# Designing an antibody Fv against an XRE family regulator

The target is an XRE family transcriptional regulator from Bacillota, or possibly one domain of it.

Target sequence: MYLNKEKIKELMQVKAGGNYHEFARQLRIDVAQLHRVLNTQAKAGPKLLGCFMRYCQDNGLDFKQYIFLEEPLHVCNSSQTTVLDTGTEGK

Starting Fv: VH: EVQLQQSGPELVKPGASVKMSCKASGYTFTSYELNWVKQSHGKSLEWIGRIVPSKGLTFYNQKFKGKATLTVDKSSRTAHMELRSLTSADSALYFCVRFSGDDSPDTDYWGQGTTVTVSS VL: DILLTQSPAILSVSPGERVSFSCRASQSLDKLLHWYQQRTNGSPRLVIKYANELVSGIPSRFSGSGSGTDFTLSINSVESEDIADYYCQQDSNSPKTFGGGTKLEIK

Modelled complex:
Amino acid sequence: MYLNKEKIKELMQVKAGGNYHEFARQLRIDVAQLHRVLNTQAKAGPKLLGCFMRYCQDNGLDFKQYIFLEEPLHVCNSSQTTVLDTGTEGK
Amino acid sequence: EVQLQQSGPELVKPGASVKMSCKASGYTFTSYELNWVKQSHGKSLEWIGRIVPSKGLTFYNQKFKGKATLTVDKSSRTAHMELRSLTSADSALYFCVRFSGDDSPDTDYWGQGTTVTVSS
Amino acid sequence: DILLTQSPAILSVSPGERVSFSCRASQSLDKLLHWYQQRTNGSPRLVIKYANELVSGIPSRFSGSGSGTDFTLSINSVESEDIADYYCQQDSNSPKTFGGGTKLEIK
Repeated sequence: MYLNKEKIKELMQVKAGGNYHEFARQLRIDVAQLHRVLNTQAKAGPKLLGCFMRYCQDNGLDFKQYIFLEEPLHVCNSSQTTVLDTGTEGK
Repeated sequence: EVQLQQSGPELVKPGASVKMSCKASGYTFTSYELNWVKQSHGKSLEWIGRIVPSKGLTFYNQKFKGKATLTVDKSSRTAHMELRSLTSADSALYFCVRFSGDDSPDTDYWGQGTTVTVSS
Repeated sequence: DILLTQSPAILSVSPGERVSFSCRASQSLDKLLHWYQQRTNGSPRLVIKYANELVSGIPSRFSGSGSGTDFTLSINSVESEDIADYYCQQDSNSPKTFGGGTKLEIK
């Protein structure tokens, strides 16, 4: 599971004026972790994902719009699943 | 490795427009935002804006809205910045920048800069 | 916009001396403050990210400290190759902003 960085940065613009410190405060996460995950290939950890999911619920947002599935997580824990999406990679 | 190669110096007249380029290599162009930074002769640095190459989405410093236009050509892996209605205040060194890198090493990358000189 | 004030404008030192660069922000950045080195005729080069994280390939004599509004870049034993302009840059709020720079010179 990967974050759709473009959509999340758009959300940050709308909800926090593009301010990482303010958005991290709203999400209740570490600002350096947020910045790193949105601007590098660092993966979001379970705490960040959980905080963002709660934020989406609290704000009436659809969490699924902000993620990519490179592998179907429900497919028997398989790592053999091929690349599912031709979308842009954050590399 | 990662390289941002910018177009050469520009000598232009007041009131004209200039379009400069930044060609990227050594990484997946559509995976990283490109930023532009102005460095004036007093060495001050100003962020102009950024572009998301995958969709062409742009975000500008309010000071540069209407002055700068950012575009990309994905097929040539090239970003462009156009400056319009040039005045002497626009004479500066302009950098394209990839501010974040997850490649090893994890750093940012700057082009060599494009000098714009606006002369009467 | 967040104002970053760097002081002093010029630091003159002998090789081997310890030097510190100051950056003050007009509002809290938490740790979203980065340091750049720019040699004459060169492009800026990231030295420290997130206030205190040394970038790969940068000599260990460089270090960063601070959070909130007061930040310091330090070189514990200056070498001739460290002669450059140094800038702080904040990523906390759009637009990104830079300090005015501090020039490091040899006496």

The site spans target helix residues such as K5, K9, Y20, H21, V31, H35, R36 and N39, and loop residues such as N19, T40 and Q41. Numbering runs sequentially along each chain, without an antibody scheme.

All structures and binding effects here are computed, so treat them as plausible guesses rather than measurements. Each round mutates the parent, the best design so far. The starting Fv cannot be placed reliably on the target, so its contacts are unknown.

## Round 1: light-chain Y50F/N93D

What happens when CDR-L2 loses a hydroxyl and CDR-L3 gains a negative charge? The variant underperforms the parent in silico and is dropped. Its placement is also uncertain, so no contact explains the result.

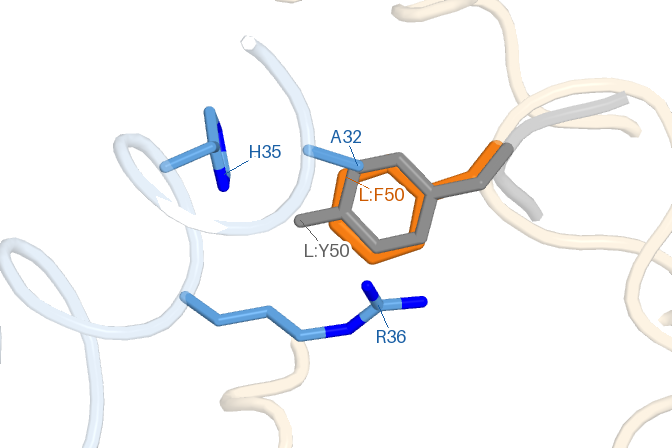
Light-chain Y50F, with the old side chain in gray, the new in orange, and target A32, H35 and R36 in blue. Throughout, dashed lines are the polar contacts of just the one model drawn; only those that persist from model to model count as bonds in the text.

## Round 2: light-chain D30R/Y50V

Does it help to reverse a CDR-L1 charge while shrinking the tyrosine to valine? The pair is predicted to be damaging, and no dependable binding mode emerges. The parent stays.

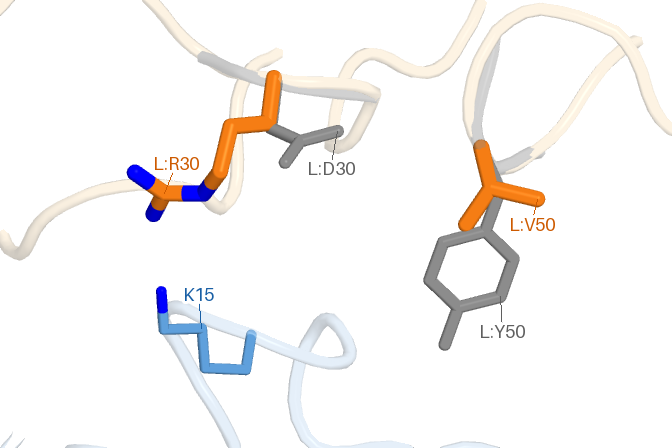
Light-chain D30R/Y50V with target K15, the old binder overlaid on the new pose.

## Round 3: heavy-chain E33M and light-chain L32R

What if a CDR-H1 acid turns hydrophobic and a CDR-L1 leucine turns cationic? This design underperforms in silico and is set aside, with no trustworthy structure to say why.

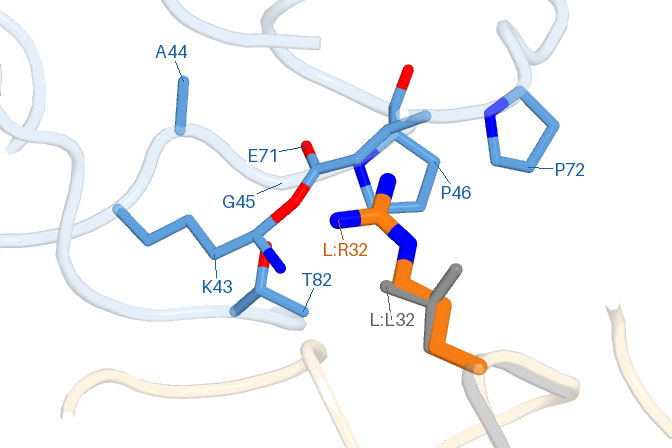
Light-chain L32R with target K43, P46, E71 and P72, the old binder overlaid on the new pose.

## Round 4: heavy-chain S31D and light-chain L32F/N93G

How does the Fv fare with an added acid, an aromatic ring and a flexible glycine? Together they are predicted to be damaging and are discarded. The pose remains unresolved.

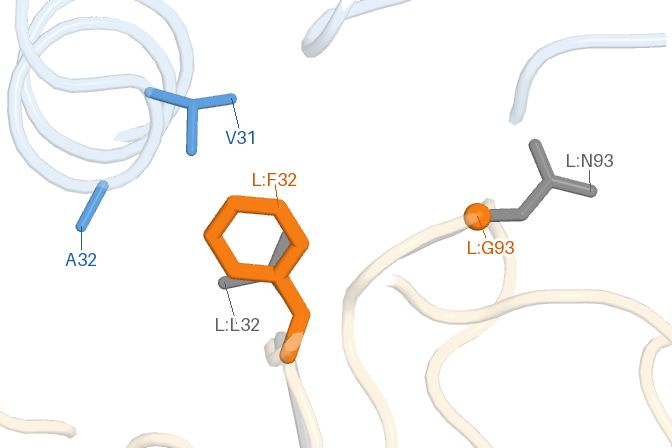
Light-chain L32F/N93G with target V31 and A32, the old binder overlaid on the new pose.

## Round 5: heavy-chain T28E and light-chain L32W/N93T

What about a bulky tryptophan in CDR-L1, with glutamate in CDR-H1 and threonine in CDR-L3? The parent outperforms this variant in silico and is retained. Contacts are again too uncertain to interpret.

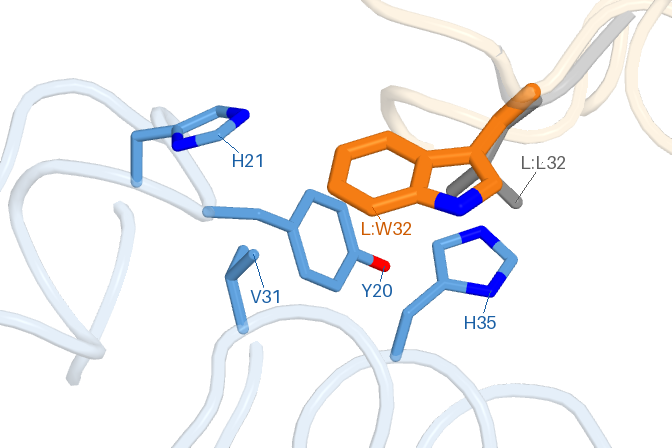
Light-chain L32W with target Y20, H21, V31 and H35, the old binder overlaid on the new pose.

## Round 6: light-chain Y50V/S94N

How does the CDR-L2 valine do when paired with a new amide in CDR-L3? The combination is predicted to be damaging. It yields no settled pose and is not kept.

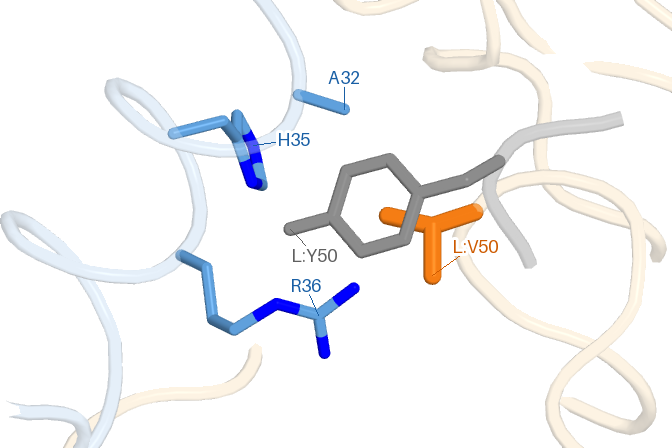
Light-chain Y50V with target A32, H35 and R36.

## Round 7: heavy-chain D102L and light-chain Y50T

Is it useful to trade a CDR-H3 acid for leucine and the tyrosine for a small polar residue? The variant underperforms in silico, still without a reliable placement, so the starting Fv remains the parent.

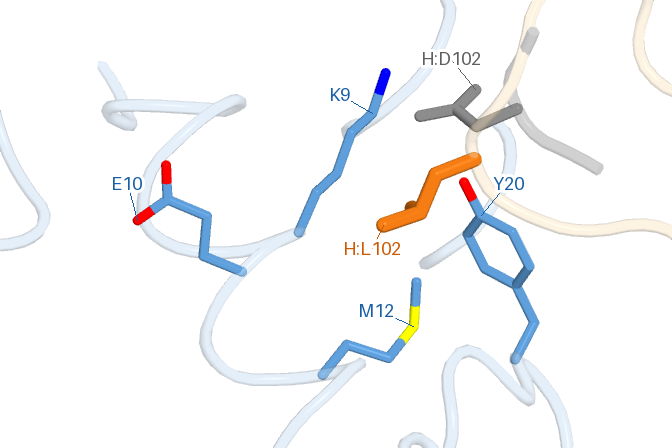
Heavy-chain D102L with target K9, E10, M12 and Y20, the old binder overlaid on the new pose.

## Round 8: light-chain Y50R/S92V

What follows from replacing the tyrosine with arginine and a CDR-L3 serine with valine? These mutations are predicted to be damaging and are dropped. The structure is too doubtful to suggest a cause.

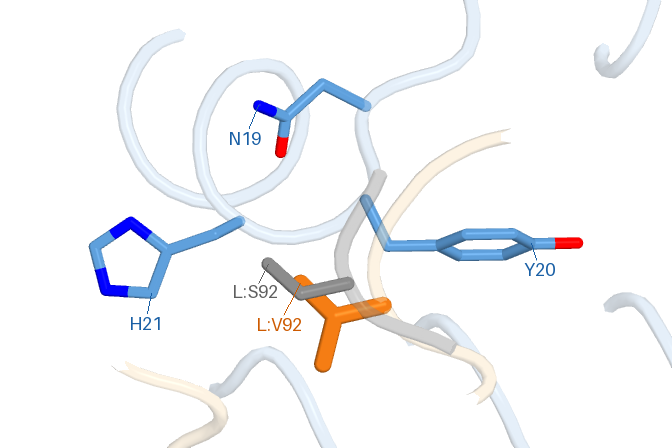
Light-chain S92V with target N19, Y20 and H21.

## Round 9: heavy-chain S100T/S104K

What if one CDR-H3 serine gains a methyl group and another becomes lysine? The variant outperforms the parent in silico and takes its place.

There is now a pose to read, in which heavy-chain T100 grazes target N39 and heavy-chain K104 grazes target Q41. Such faint contacts explain little. The mutations may instead favor a loop shape that suits the site.

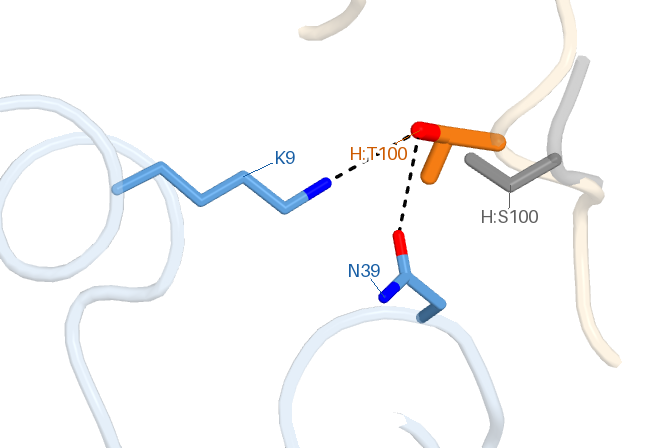
Heavy-chain S100T with target K9 and N39, the old binder overlaid on the new pose.

## Round 10: heavy-chain G101L and light-chain L32I/N93Q

Heavy-chain G101 only brushes target N39. Light-chain L32 rests on target V31, A32 and H35, and light-chain N93 on target N19. What comes of enlarging the glycine, moving the leucine's branch and lengthening the amide? The set is predicted to be strongly advantageous and is carried forward.

Heavy-chain L101 makes a backbone-to-backbone hydrogen bond with target N39 and lies against T40. Light-chain I32 keeps target V31 and H35, while light-chain Q93 stays on N19. Heavy-chain T100 also settles onto target N39, and light-chain S92 hydrogen-bonds to target H21. Replacing a flexible glycine plausibly steadies CDR-H3, although the three mutations cannot be credited separately.

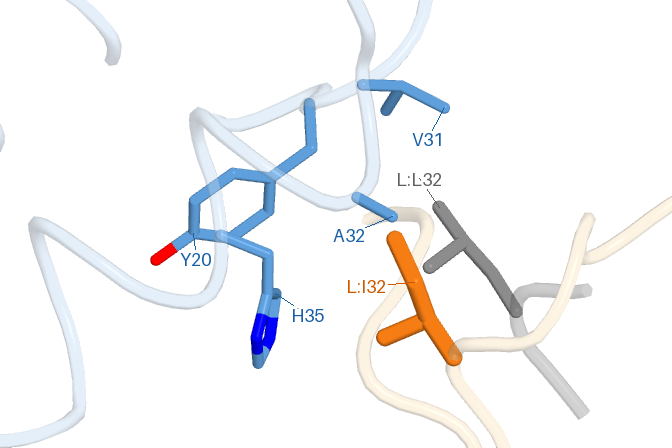
Light-chain L32I with target Y20, V31, A32 and H35.

## Round 11: heavy-chain E33R/T100N

Heavy-chain E33 forms a salt bridge with target K9, and heavy-chain T100 leans on target N39. How do a charge reversal and an amide fare here? The variant underperforms by a wide margin in silico and is discarded.

The Fv adopts a different pose. Heavy-chain R33 pairs with target D85 but sits near the likewise positive K9, and heavy-chain N100 has no lasting contact. Charge repulsion and lost packing may both contribute.

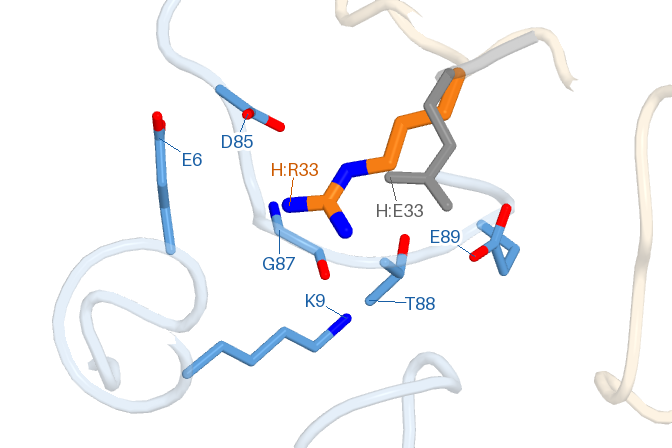
Heavy-chain E33R with target E6, K9, D85 and E89, the old binder overlaid on the new pose.

## Round 12: heavy-chain T100Y/D108S

Heavy-chain T100 contacts target N39, whereas heavy-chain D108 has no consistent target partner. What if the first becomes aromatic and the second loses its charge? The pair is predicted to be advantageous and joins the parent.

Heavy-chain Y100 lies across target N39, T40 and Q41, hydrogen-bonding to K5 and the T40 backbone. Heavy-chain L101 adds a backbone bond with target Q41, while heavy-chain S108 stays unengaged. Light-chain S28 and S92 lose hydrogen bonds to target H21, and light-chain D30 no longer crowds target D30 with like charge. Tyrosine's broad ring and polar tip probably suit this stretch, though D108S could act indirectly.

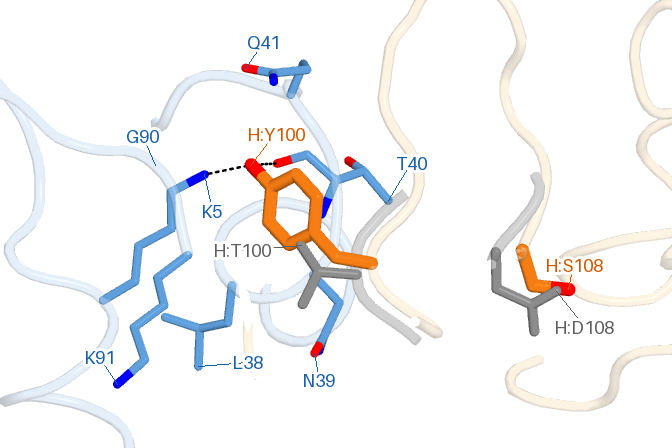
Heavy-chain T100Y/D108S with target K5, L38, N39, T40 and Q41.

## Round 13: heavy-chain F59Y and light-chain Y50H

Heavy-chain F59 touches target Q13. Light-chain Y50 hydrogen-bonds to target H35 and covers H35, R36 and T40. Does exchanging one aromatic residue for another matter at these positions? The change is predicted to be severely damaging, and the parent stands.

Heavy-chain Y59 still touches target Q13. Light-chain H50 keeps its interactions with target H35 and R36 but misses T40. Light-chain D30 approaches target D30 again, while heavy-chain R50 leaves the like-charged target K9. The smaller ring may cover the patch less well, but these modest changes hardly explain so large a loss.

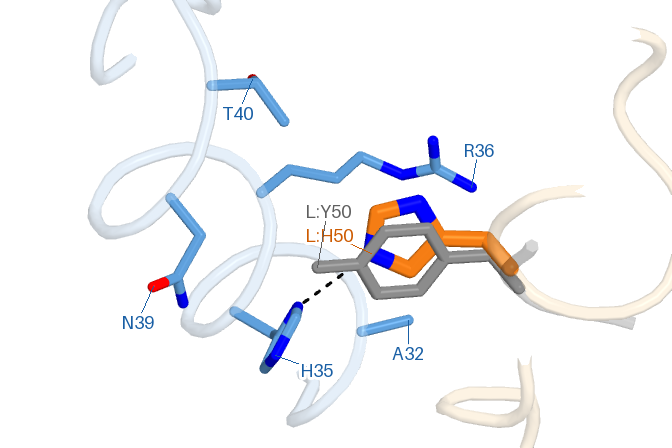
Light-chain Y50H with target A32, H35, R36, N39 and T40.

## Round 14: heavy-chain L101S and light-chain S92I/S94Q

Heavy-chain L101 pairs its backbone with target N39 and Q41 and rests on T40. Light-chain S92 pairs its backbone with target Y20 and H21, and light-chain S94 meets target G18 and makes a backbone hydrogen bond with N19. What happens when the leucine shrinks and both serines grow? The variant underperforms in silico and is not kept.

In a shifted pose, heavy-chain S101 retains only the bond to target Q41, and heavy-chain Y100 loses its hydrogen bonds and its packing on target N39. Light-chain I92 keeps the bond to target Y20 and touches H21 and V31, while light-chain Q94 merely skims target Q13 and G18. Light-chain D91 gains a backbone bond with target H35, but a loosened CDR-H3 may outweigh it.

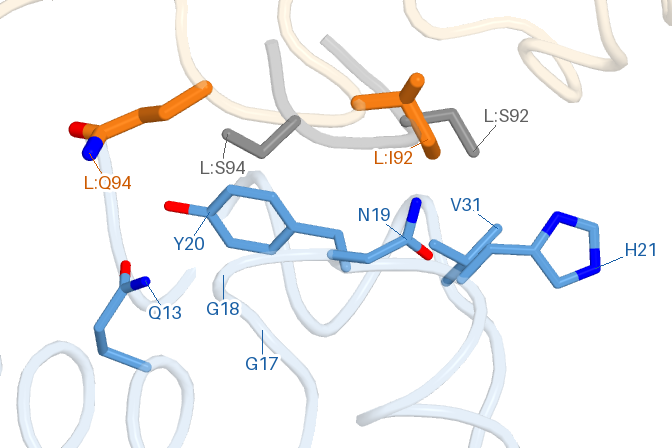
Light-chain S92I/S94Q with target Q13, G18, N19, Y20, H21 and V31.

## Round 15: heavy-chain L57N and light-chain K96P

Heavy-chain L57 lies against target E10, and light-chain K96 has no persistent target contact. What do a polar amide and a rigid proline bring? This design outperforms the parent in silico and replaces it.

The pose shifts, leaving heavy-chain N57 just within reach of target E6 and E10 and light-chain P96 without a steady partner. Light-chain K31 now meets target A32, and light-chain S94 leaves target G18. Heavy-chain R50 moves away from target K9, but light-chain D30 and K31 approach the like-charged target D30 and R36. These mixed contacts give no clear explanation. An amide may suit the acidic patch better than leucine, or proline may stiffen CDR-L3.

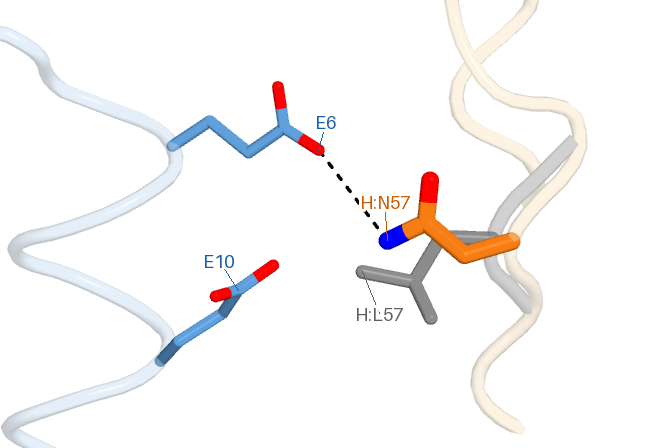
Heavy-chain L57N with target E6 and E10, the old binder overlaid on the new pose.

## Round 16: light-chain D91E/S92V

Light-chain D91 packs and hydrogen-bonds with target H35. Light-chain S92 does the same with target H21 and pairs its backbone with Y20. How do a longer acid and a nonpolar neighbor compare? They are predicted to be damaging, so the parent is unchanged.

Although the pose moves, light-chain E91 preserves the interactions with target H35. Light-chain V92 keeps its packing and backbone bond but has no hydroxyl to offer target H21. Light-chain Q93 trades packing for a hydrogen bond at target N19. The missing H21 bond is a possible cause, as is the extra length of glutamate.

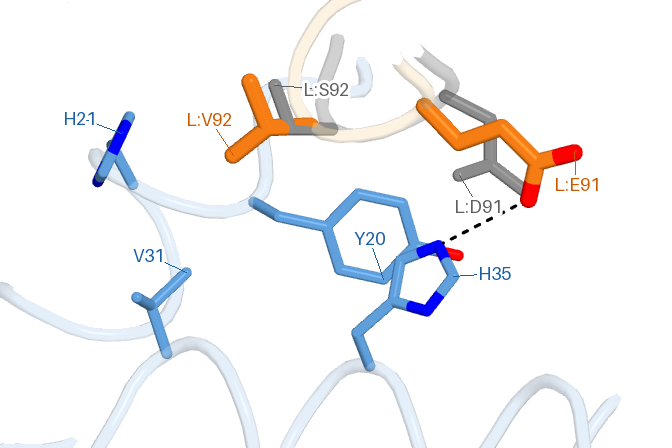
Light-chain D91E/S92V with target Y20, H21, V31 and H35.

## Round 17: heavy-chain Y100N and light-chain Y50F

Heavy-chain Y100 spans target N39 to Q41 and bonds to K5 and the T40 backbone. Light-chain Y50 covers target H35, R36 and T40 and bonds to H35. What if one tyrosine gives up its ring and the other its hydroxyl? The variant greatly underperforms in silico and is dropped.

The pose shifts, and heavy-chain N100 holds no stable contact. Heavy-chain L101 loses its hold on target N39, T40 and Q41. Light-chain F50 still packs but cannot form the hydroxyl bond to target H35. New contacts from heavy-chain D102 to target T40 and Q41, and from light-chain S94 to target G18, apparently do not compensate. As in round 11, asparagine seems unable to anchor CDR-H3, though either mutation could contribute.

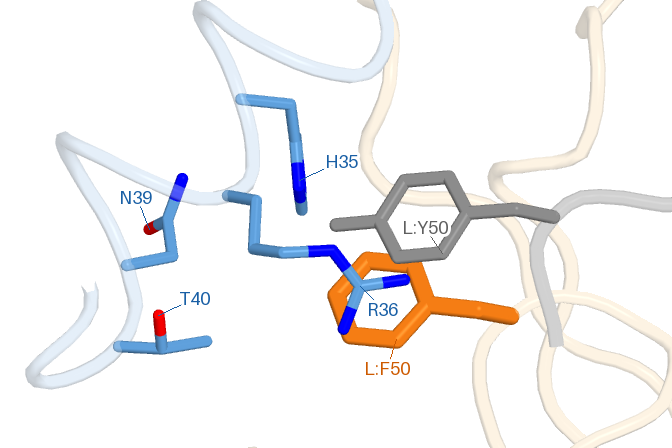
Light-chain Y50F with target H35, R36, N39 and T40.

## The resulting design

The best design comes from round 15 and far outperforms the start in silico, with a confidently predicted interface. It carries heavy-chain L57N/S100Y/G101L/S104K/D108S and light-chain L32I/N93Q/K96P.

Final Fv: VH: EVQLQQSGPELVKPGASVKMSCKASGYTFTSYELNWVKQSHGKSLEWIGRIVPSKGNTFYNQKFKGKATLTVDKSSRTAHMELRSLTSADSALYFCVRFYLDDKPDTSYWGQGTTVTVSS VL: DILLTQSPAILSVSPGERVSFSCRASQSLDKILHWYQQRTNGSPRLVIKYANELVSGIPSRFSGSGSGTDFTLSINSVESEDIADYYCQQDSQSPPTFGGGTKLEIK

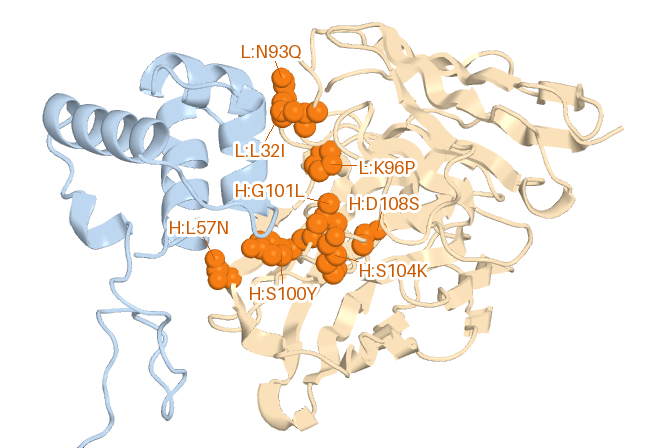
The whole final complex, with the target in pale blue, the binder in pale orange and side chains that differ from the start as orange spheres.

## What this target wants

Mutations always come in groups here, so preferences at single positions are inferences.

On the heavy chain, the predictions favor tyrosine at 100, which combines packing along target N39 to Q41 with a hydrogen bond to K5. They favor leucine at 101, whose backbone pairs with the same stretch. Heavy-chain D102 and D103 add contacts to target Q41, heavy-chain V52 meets target E6, and an acid at heavy-chain 33 complements target K9.

On the light chain, they favor surrounding target H35 with a branched aliphatic residue at 32, tyrosine at 50 and aspartate at 91. A small hydroxyl side chain at light-chain 92 suits target H21, light-chain Q93 rests on target N19, and light-chain E53 forms a salt bridge with target R36.

The predictions argue against a positive charge at heavy-chain 33, asparagine at heavy-chain 100, a very small residue at heavy-chain 101 and branched hydrophobic residues at light-chain 92. They also argue for leaving light-chain Y50 alone, since every variant that replaces it, even with another aromatic residue, underperforms in silico.